A phenylalanine on a helix of the STAS domain-containing protein from Hyphomonas sp. is the landmark of the site considered here. Near it, a run of three glycines leads into another helix, leaving the backbone accessible. The binder is a nanobody of 118 residues.

Target sequence: MTDLEAANSLVLETDLGAKAVAGLQAALLARRGRAIVIDARNVGHIGGGCLQLLLSAKLTWESDVQSFNLVSPSQTMIQALEFTGLDKAFSEEQGAIQ

Starting design: QVQLQESGGGLVQAGGSLRLSCAASGYSVSDVIMGWYRQAPGKEREFVAAIFTDGVTIYADSVKGRFTISRDNAKNTVYLQMNSLKPEDTAVYYCAALSDSPPFNLYWGQGTQVTVSS

Predicted complex (target, then binder):
Amino acid sequence: MTDLEAANSLVLETDLGAKAVAGLQAALLARRGRAIVIDARNVGHIGGGCLQLLLSAKLTWESDVQSFNLVSPSQTMIQALEFTGLDKAFSEEQGAIQ
Amino acid sequence: QVQLQESGGGLVQAGGSLRLSCAASGYSVSDVIMGWYRQAPGKEREFVAAIFTDGVTIYADSVKGRFTISRDNAKNTVYLQMNSLKPEDTAVYYCAALSDSPPFNLYWGQGTQVTVSS
């Protein structure tokens, strides 16, 4: 941890299936308004609802002109992001101009 | 043994529709993440659509509103309904399956050709 972002961080739970959507949404909304760090090291299962929620949150923080950083993704998170073509959206803050 | 078999490809005029099918064996389509990819000549294989175990669907931006992925658990089959087809949709379409827990096995079908004429 290289700066003061630790105060606005969210450690994702192991099971991000359908039952986790409401809790994740509430946790994200509670942290809106400033830069956020999302720690994904514990994720052992991720459903489409939680994945879409994380993508929606990233777009929301970008619209707020606040950084949204997903860090330490578990292999589960990496595989889901790669399978859906979202890995670059979460790992590259700016892609090459095409 | 896990197998994926695509069908439903063919030649269609721009603005037309096709429905691709992916019949799975060796596992239940409801237990894994199912998806469709495509590869046009000279391009990298690209994501088209996925349906997660919880039934939630995700689409590439280029196909949103035109393509629909769905699942029929009784037939152990996943579909891709493709509407308003454009010449740039021309590609080999691949069904894919990904287990969402270790060992994260990834399975591919052999592909079905979709050709959209202008």
């Amino acid at each position: 941890m290289t700066d003061l972002e630790a105060a606005n961080s969210l450690v994702l739970e192991t099971d991000l299936g359908a039952k986790a959507v409401a809790g994740l949404q509430a946790a994200l909304l509670a942290r809106r308004g400033r830069a956020i760090v999302i720690d994904a090291r514990n994720v052992g299962h991720i459903g489409g609802g939680c994945l879409q929620l994380l993508l929606s949150a990233k777009l929301t923080w970008e619209s707020d002109v606040q950084s949204f950083n997903l860090v330490s993704p578990s292999q589960t998170m990496i595989q889901a992001l790669e399978f859906t073509g979202l890995d670059k959206a979460f790992s590259e803050e700016q892609g090459a101009i095409q | 043994q896990v197998q994926l078999q695509e069908s439903g490809g063919g030649l269609v005029q721009a603005g037309g529709s096709l429905r691709l099918s992916c019949a799975a064996s060796g596992y239940s389509v409801s237990d894994v993440i199912m998806g469709w990819y495509r590869q046009a000549p000279g391009k990298e294989r690209e994501f088209v659509a996925a349906i997660f175990t919880d039934g939630v669907t995700i689409y590439a931006d280029s196909v949103k509103g035109r393509f629909t992925i769905s699942r029929d658990n009784a037939k152990n089959t996943v579909y891709l309904q493709m509407n308003s087809l454009k010449p740039e949709d021309t590609a080999v379409y691949y069904c894919a399956a990904l287990s969402d827990s270790p060992p994260f096995n990834l399975y591919w079908g052999q592909g079905t050709q979709v050709t959209v004429s202008s």

Residues are numbered sequentially along each chain, not by an antibody scheme. All structures and changes in binding described here are computed, not measured.

At the outset, binder residues Ile33, Tyr37, Ala96, Leu98 and Leu106 surround target Phe83, while the CDR2 loop covers target Gly47, Gly48 and Gly49. Each trial modifies the working design, the best obtained so far.

## Trial 1: V32Y, V56A, L98N, D100N

With V32Y, V56A, L98N and D100N, the binder is predicted to grip the target better. Position 32 in CDR1 makes no lasting contact before or after. Ala56 keeps target Gly48 but gives up Gly49 and Gln52. In CDR3, Asn98 keeps target Phe83 but loses Gln79, and Asn100 trades a hydrogen bond with target His45 for one with the Thr76 backbone. No single substitution can be credited, and all four are carried forward.

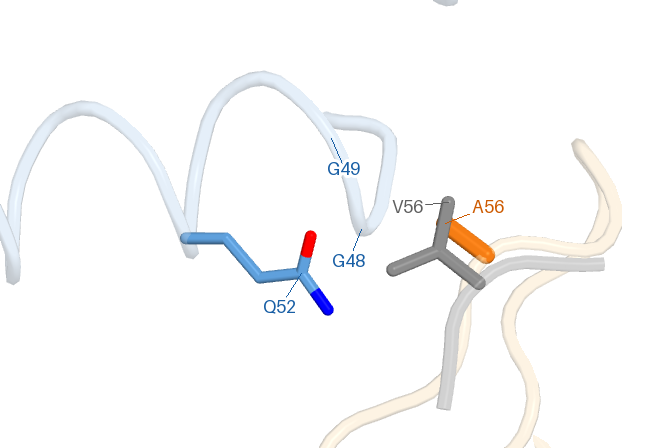
V56A beside target Gly48, Gly49 and Gln52, with the old side chain gray, the new one orange and target residues blue. In every panel, a dashed line is a polar contact in that particular model; only those that persist from model to model count as bonds in the text.

## Trial 2: T57S

The T57S variant is expected to bind more avidly than the working design. Both residues hydrogen-bond to target Gln52 through their own backbone, so the contacts do not explain why removing a methyl group from CDR2 helps. Ser57 is retained.

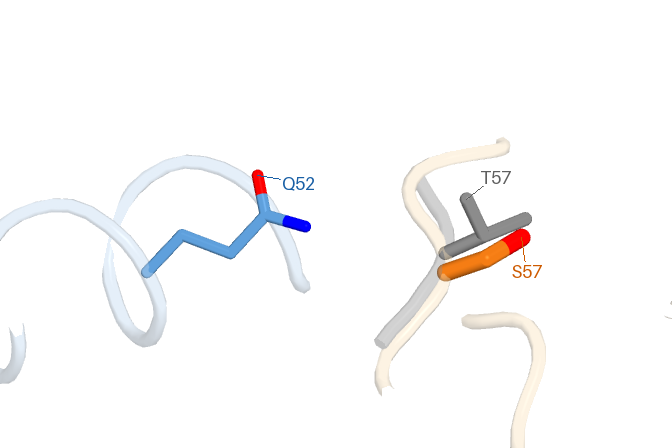
T57S beside target Gln52.

## Trial 3: N100G

Modelled engagement of the target intensifies with N100G. The hydrogen bond to the backbone of target Thr76 disappears, and glycine only grazes that residue. Its small size or backbone freedom may let CDR3 settle more comfortably. Gly100 joins the working design.

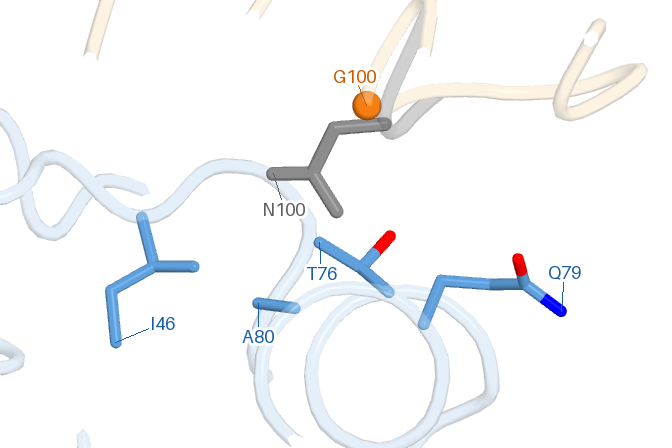
N100G with target Ile46, Thr76, Gln79 and Ala80.

## Trial 4: A56V

The computed affinity of the A56V variant seems about the same as that of the working design. Restoring valine adds contact with target Gly49 to that with Gly48, but the extra packing apparently counts for little. Ala56 stays.

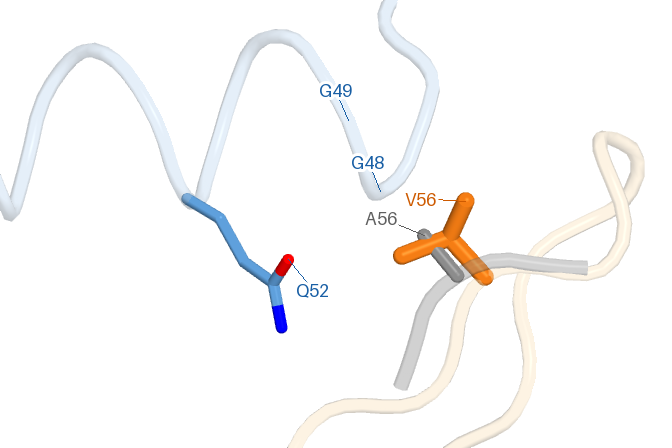
A56V with target Gly48, Gly49 and Gln52.

## Trial 5: I58M

For I58M, the predicted consequence is that binding worsens. Ile58 in CDR2 rests against target Leu51, Gln52, Thr84 and Leu86, whereas methionine reaches only the first two. A branched, less flexible side chain probably fills this largely nonpolar patch better, and isoleucine is kept.

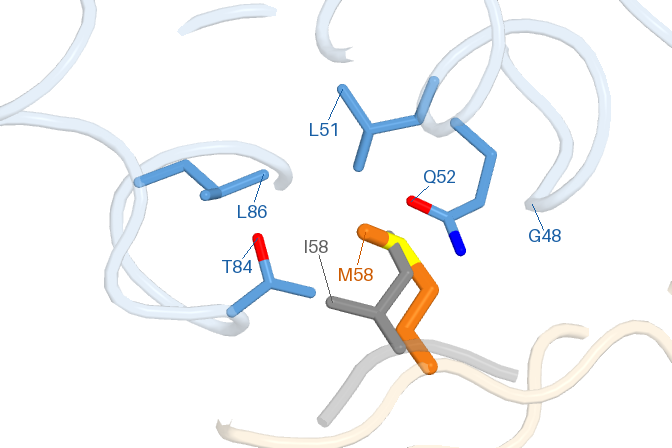
I58M among target Leu51, Gln52, Thr84 and Leu86.

## Trial 6: A50M, A56H, I58Y, L106F

With A50M, A56H, I58Y and L106F, the binder's predicted grip is far worse. In the working design, Ala50 and Leu106 touch target Phe83, Ala56 meets target Gly48, and Ile58 covers the patch around target Leu51. The variant cannot be placed reliably, so its contacts are unknown. All four side chains grow, which suggests crowding without identifying a culprit. None is adopted.

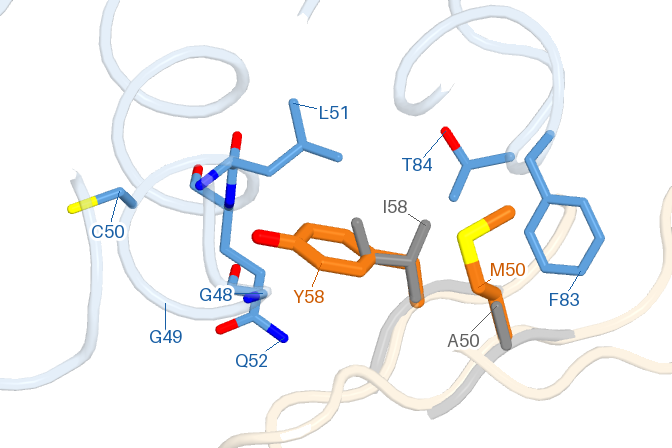
I58Y and A50M laid onto the earlier design's pose, near target Leu51, Gln52, Phe83 and Thr84.

## Trial 7: I33V, A50V, A56V, N98S

The variant combining I33V, A50V, A56V and N98S is expected to bind far less avidly than the working design, and is set aside. It yields no dependable model of the complex. Since A56V alone makes little difference, suspicion falls on the other three, which all alter side chains touching target Phe83.

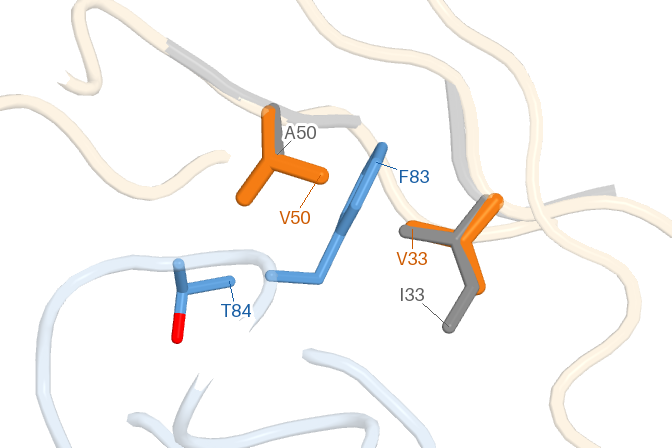
I33V and A50V laid onto the earlier design's pose, beside target Phe83 and Thr84.

## Trial 8: F52L

Predicted engagement wanes sharply with F52L. Phe52 in CDR2 lies against target Gly47, Gly48, Leu51 and Thr84, while the variant's position is uncertain. Glycines let a flat ring approach the backbone closely, a fit that branched leucine probably cannot reproduce. Phe52 remains.

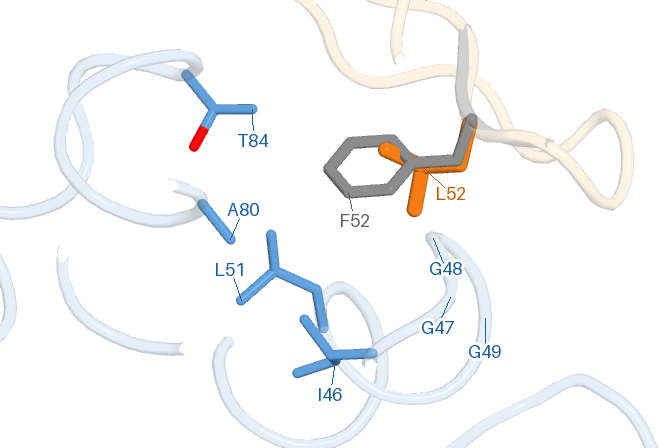
F52L superimposed on the earlier design's pose, with target Gly47, Gly48, Leu51 and Thr84.

## Trial 9: G100Y

Compared with the working design, the G100Y variant has a far lower computed affinity. Yet where glycine hardly meets the target, tyrosine packs against and hydrogen-bonds to both His45 and Thr76. These added contacts do not explain the loss, although strain in the binder's loop might. Gly100 is kept.

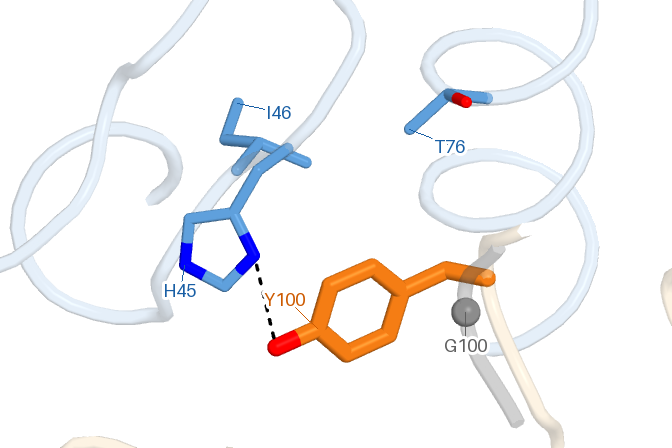
G100Y with target His45, Ile46 and Thr76.

## Trial 10: G35P

The modelled consequence of G35P is that binding worsens greatly. Gly35 in CDR1 just brushes target Phe83, and no reliable arrangement emerges with proline. Proline adds bulk, restricts the backbone and removes an amide hydrogen, any of which could disturb this part of the binder. The substitution is dropped.

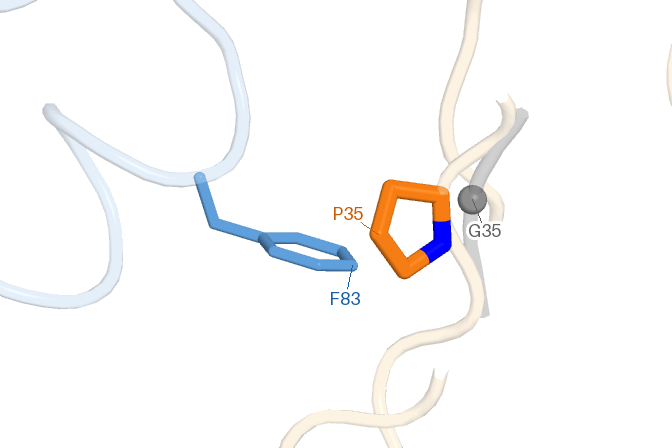
G35P laid onto the earlier design's pose, near target Phe83.

## Trial 11: F104R

With F104R, the binder is predicted to grip far worse. Phe104 in CDR3 lies along target Gln75, Thr76 and Gln79. Arginine keeps only Gln79 and adds a salt bridge to target Glu82. Charged groups pay to shed water, so the new pairing probably cannot make up for the lost ring packing. Phe104 stays.

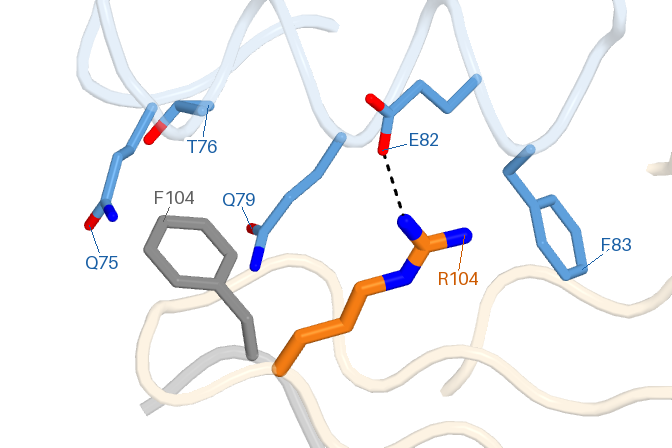
F104R with target Gln75, Thr76, Gln79 and Glu82.

## Trial 12: D54L

The D54L variant is expected to bind much less avidly than the working design. Asp54 in CDR2 touches target Gly47 and hydrogen-bonds to the backbone of Gly48 and Gly49. The first turn of a helix offers free amide hydrogens that suit a carboxylate. Leucine cannot accept such bonds, which may be why the variant finds no convincing placement. Asp54 is retained.

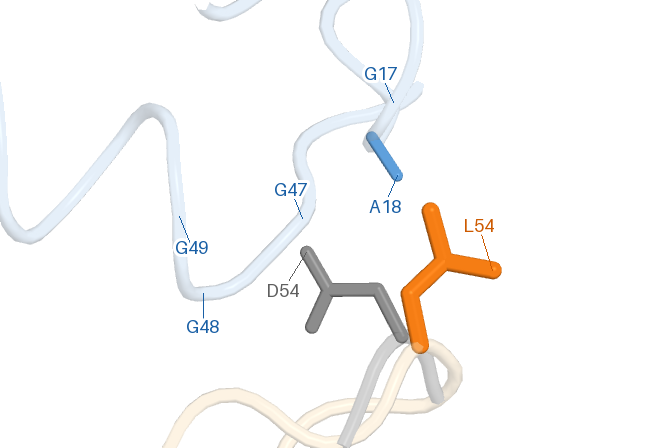
D54L superimposed on the earlier design's pose, with target Gly47, Gly48 and Gly49.

## Trial 13: G35T

Computed engagement falls steeply with G35T. Glycine's light touch on target Phe83 gives way to a complex too uncertain to interpret. Because threonine and proline both fare badly, the position may lack room for a side chain or depend on glycine's flexibility. Gly35 remains.

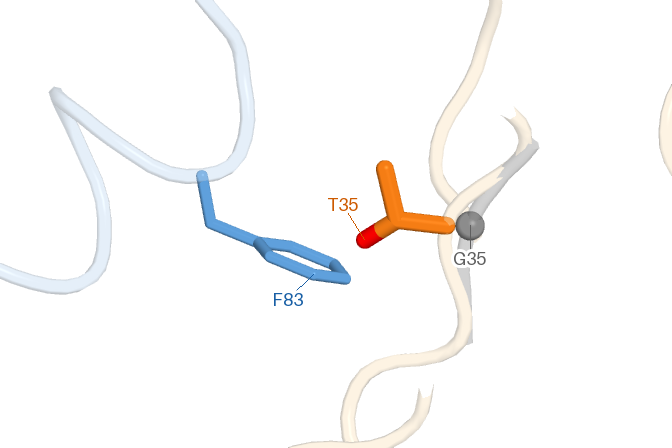
G35T laid onto the earlier design's pose, near target Phe83.

## Trial 14: F52Y

The predicted affinity of the F52Y variant is far lower than that of the working design. Tyrosine adds only a hydroxyl to the ring lodged against target Gly47, Gly48, Leu51 and Thr84, yet no trustworthy pose results. The site may offer that group neither space nor a bonding partner. Phenylalanine is kept.

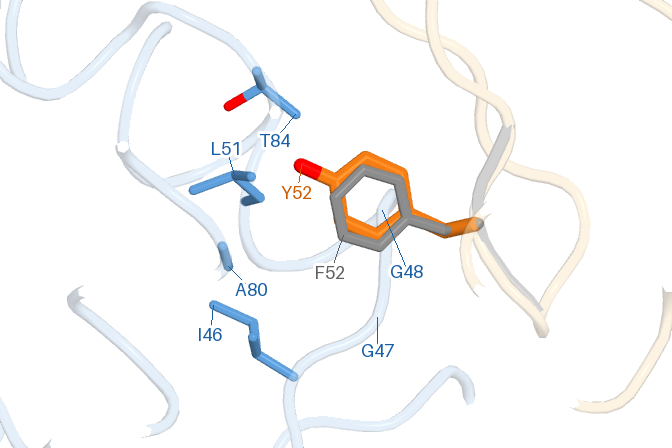
F52Y superimposed on the earlier design's pose, with target Gly47, Gly48, Leu51, Ala80 and Thr84.

## Trial 15: I33W

For I33W, the prediction is that binding improves. Ile33 in CDR1 touches only target Phe83, whereas tryptophan spans Thr76, Gln79, Ala80 and Phe83. Its broad ring plausibly covers helix surface that isoleucine cannot reach.

Other contacts adjust too. Binder Phe52 now meets target Ala80, and binder Asn98 hydrogen-bonds to target Gln79. Framework Tyr37 stops packing against target Phe83 but gains a hydrogen bond to the Glu82 backbone. Trp33 enters the working design.

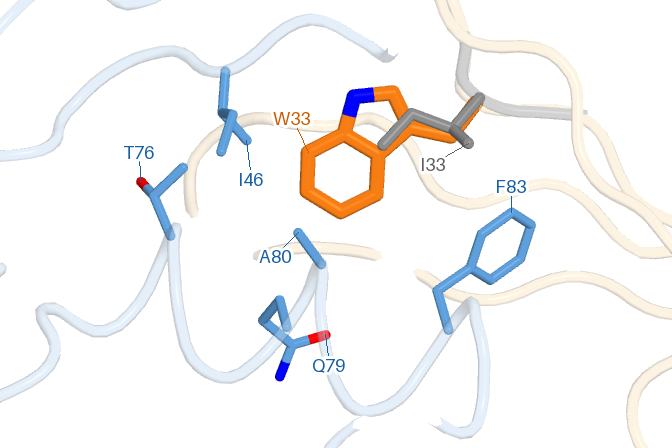
I33W with target Thr76, Gln79, Ala80 and Phe83.

## Trial 16: F52Y alongside Trp33

With F52Y in this new background, the binder's modelled grip is again far worse. Phe52 now counts target Ala80 among its neighbours, and the tyrosine variant still cannot be positioned with confidence. The hydroxyl appears unwelcome with either residue at binder position 33, so Phe52 stays.

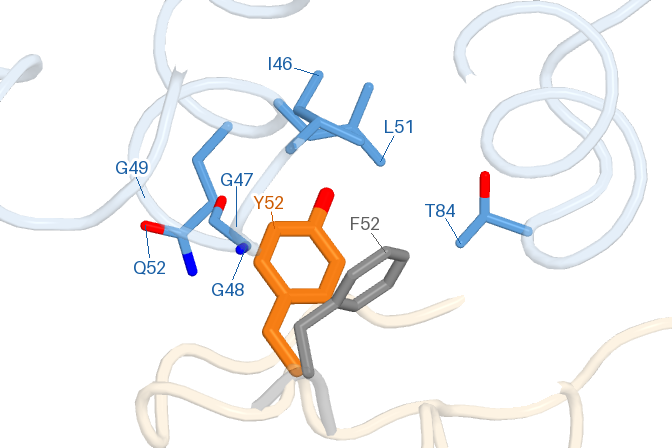
F52Y laid onto the earlier design's pose, with target Gly47, Gly48, Leu51, Gln52 and Thr84.

## What the target asks of a binder

The best design overall comes from trial 15. It carries V32Y, I33W, V56A, T57S, L98N and D100G, and is predicted to bind far better than the starting design, with a confidently modelled interface.

Final design: QVQLQESGGGLVQAGGSLRLSCAASGYSVSDYWMGWYRQAPGKEREFVAAIFTDGASIYADSVKGRFTISRDNAKNTVYLQMNSLKPEDTAVYYCAANSGSPPFNLYWGQGTQVTVSS

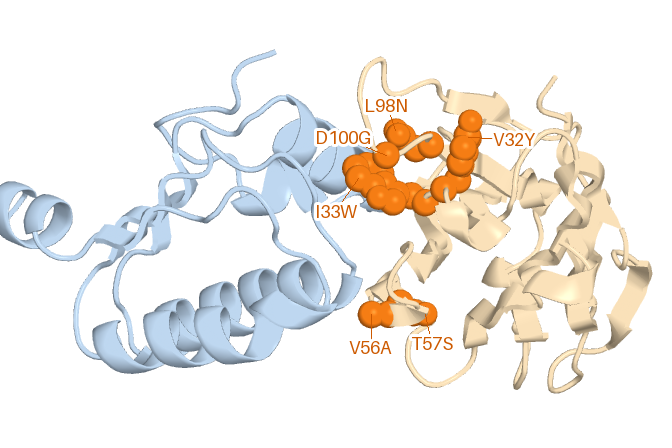
The final complex, with the target pale blue, the binder pale orange and side chains that differ from the start as orange spheres.

The predictions favor enclosing target Phe83 with binder Trp33, Phe47, Ala50, Ala96, Asn98 and Leu106, while Tyr37 bonds to the adjacent target backbone. Along that helix they favor broad aromatic side chains, tryptophan at binder position 33 and phenylalanine at 104. Around the target's glycine run, they favor a plain phenyl ring at binder position 52, a hydrogen-bond acceptor such as aspartate at 54, serine at 57 and branched isoleucine at 58. Position 56 accepts alanine or valine.

They also favor keeping glycine at binder positions 35 and 100, and weigh against leucine or tyrosine at 52, leucine at 54, and enlarging several interface residues at once. A new hydrogen bond or salt bridge is not enough to justify a substitution, since Tyr100 and Arg104 each bring such a contact while predicted binding falls sharply.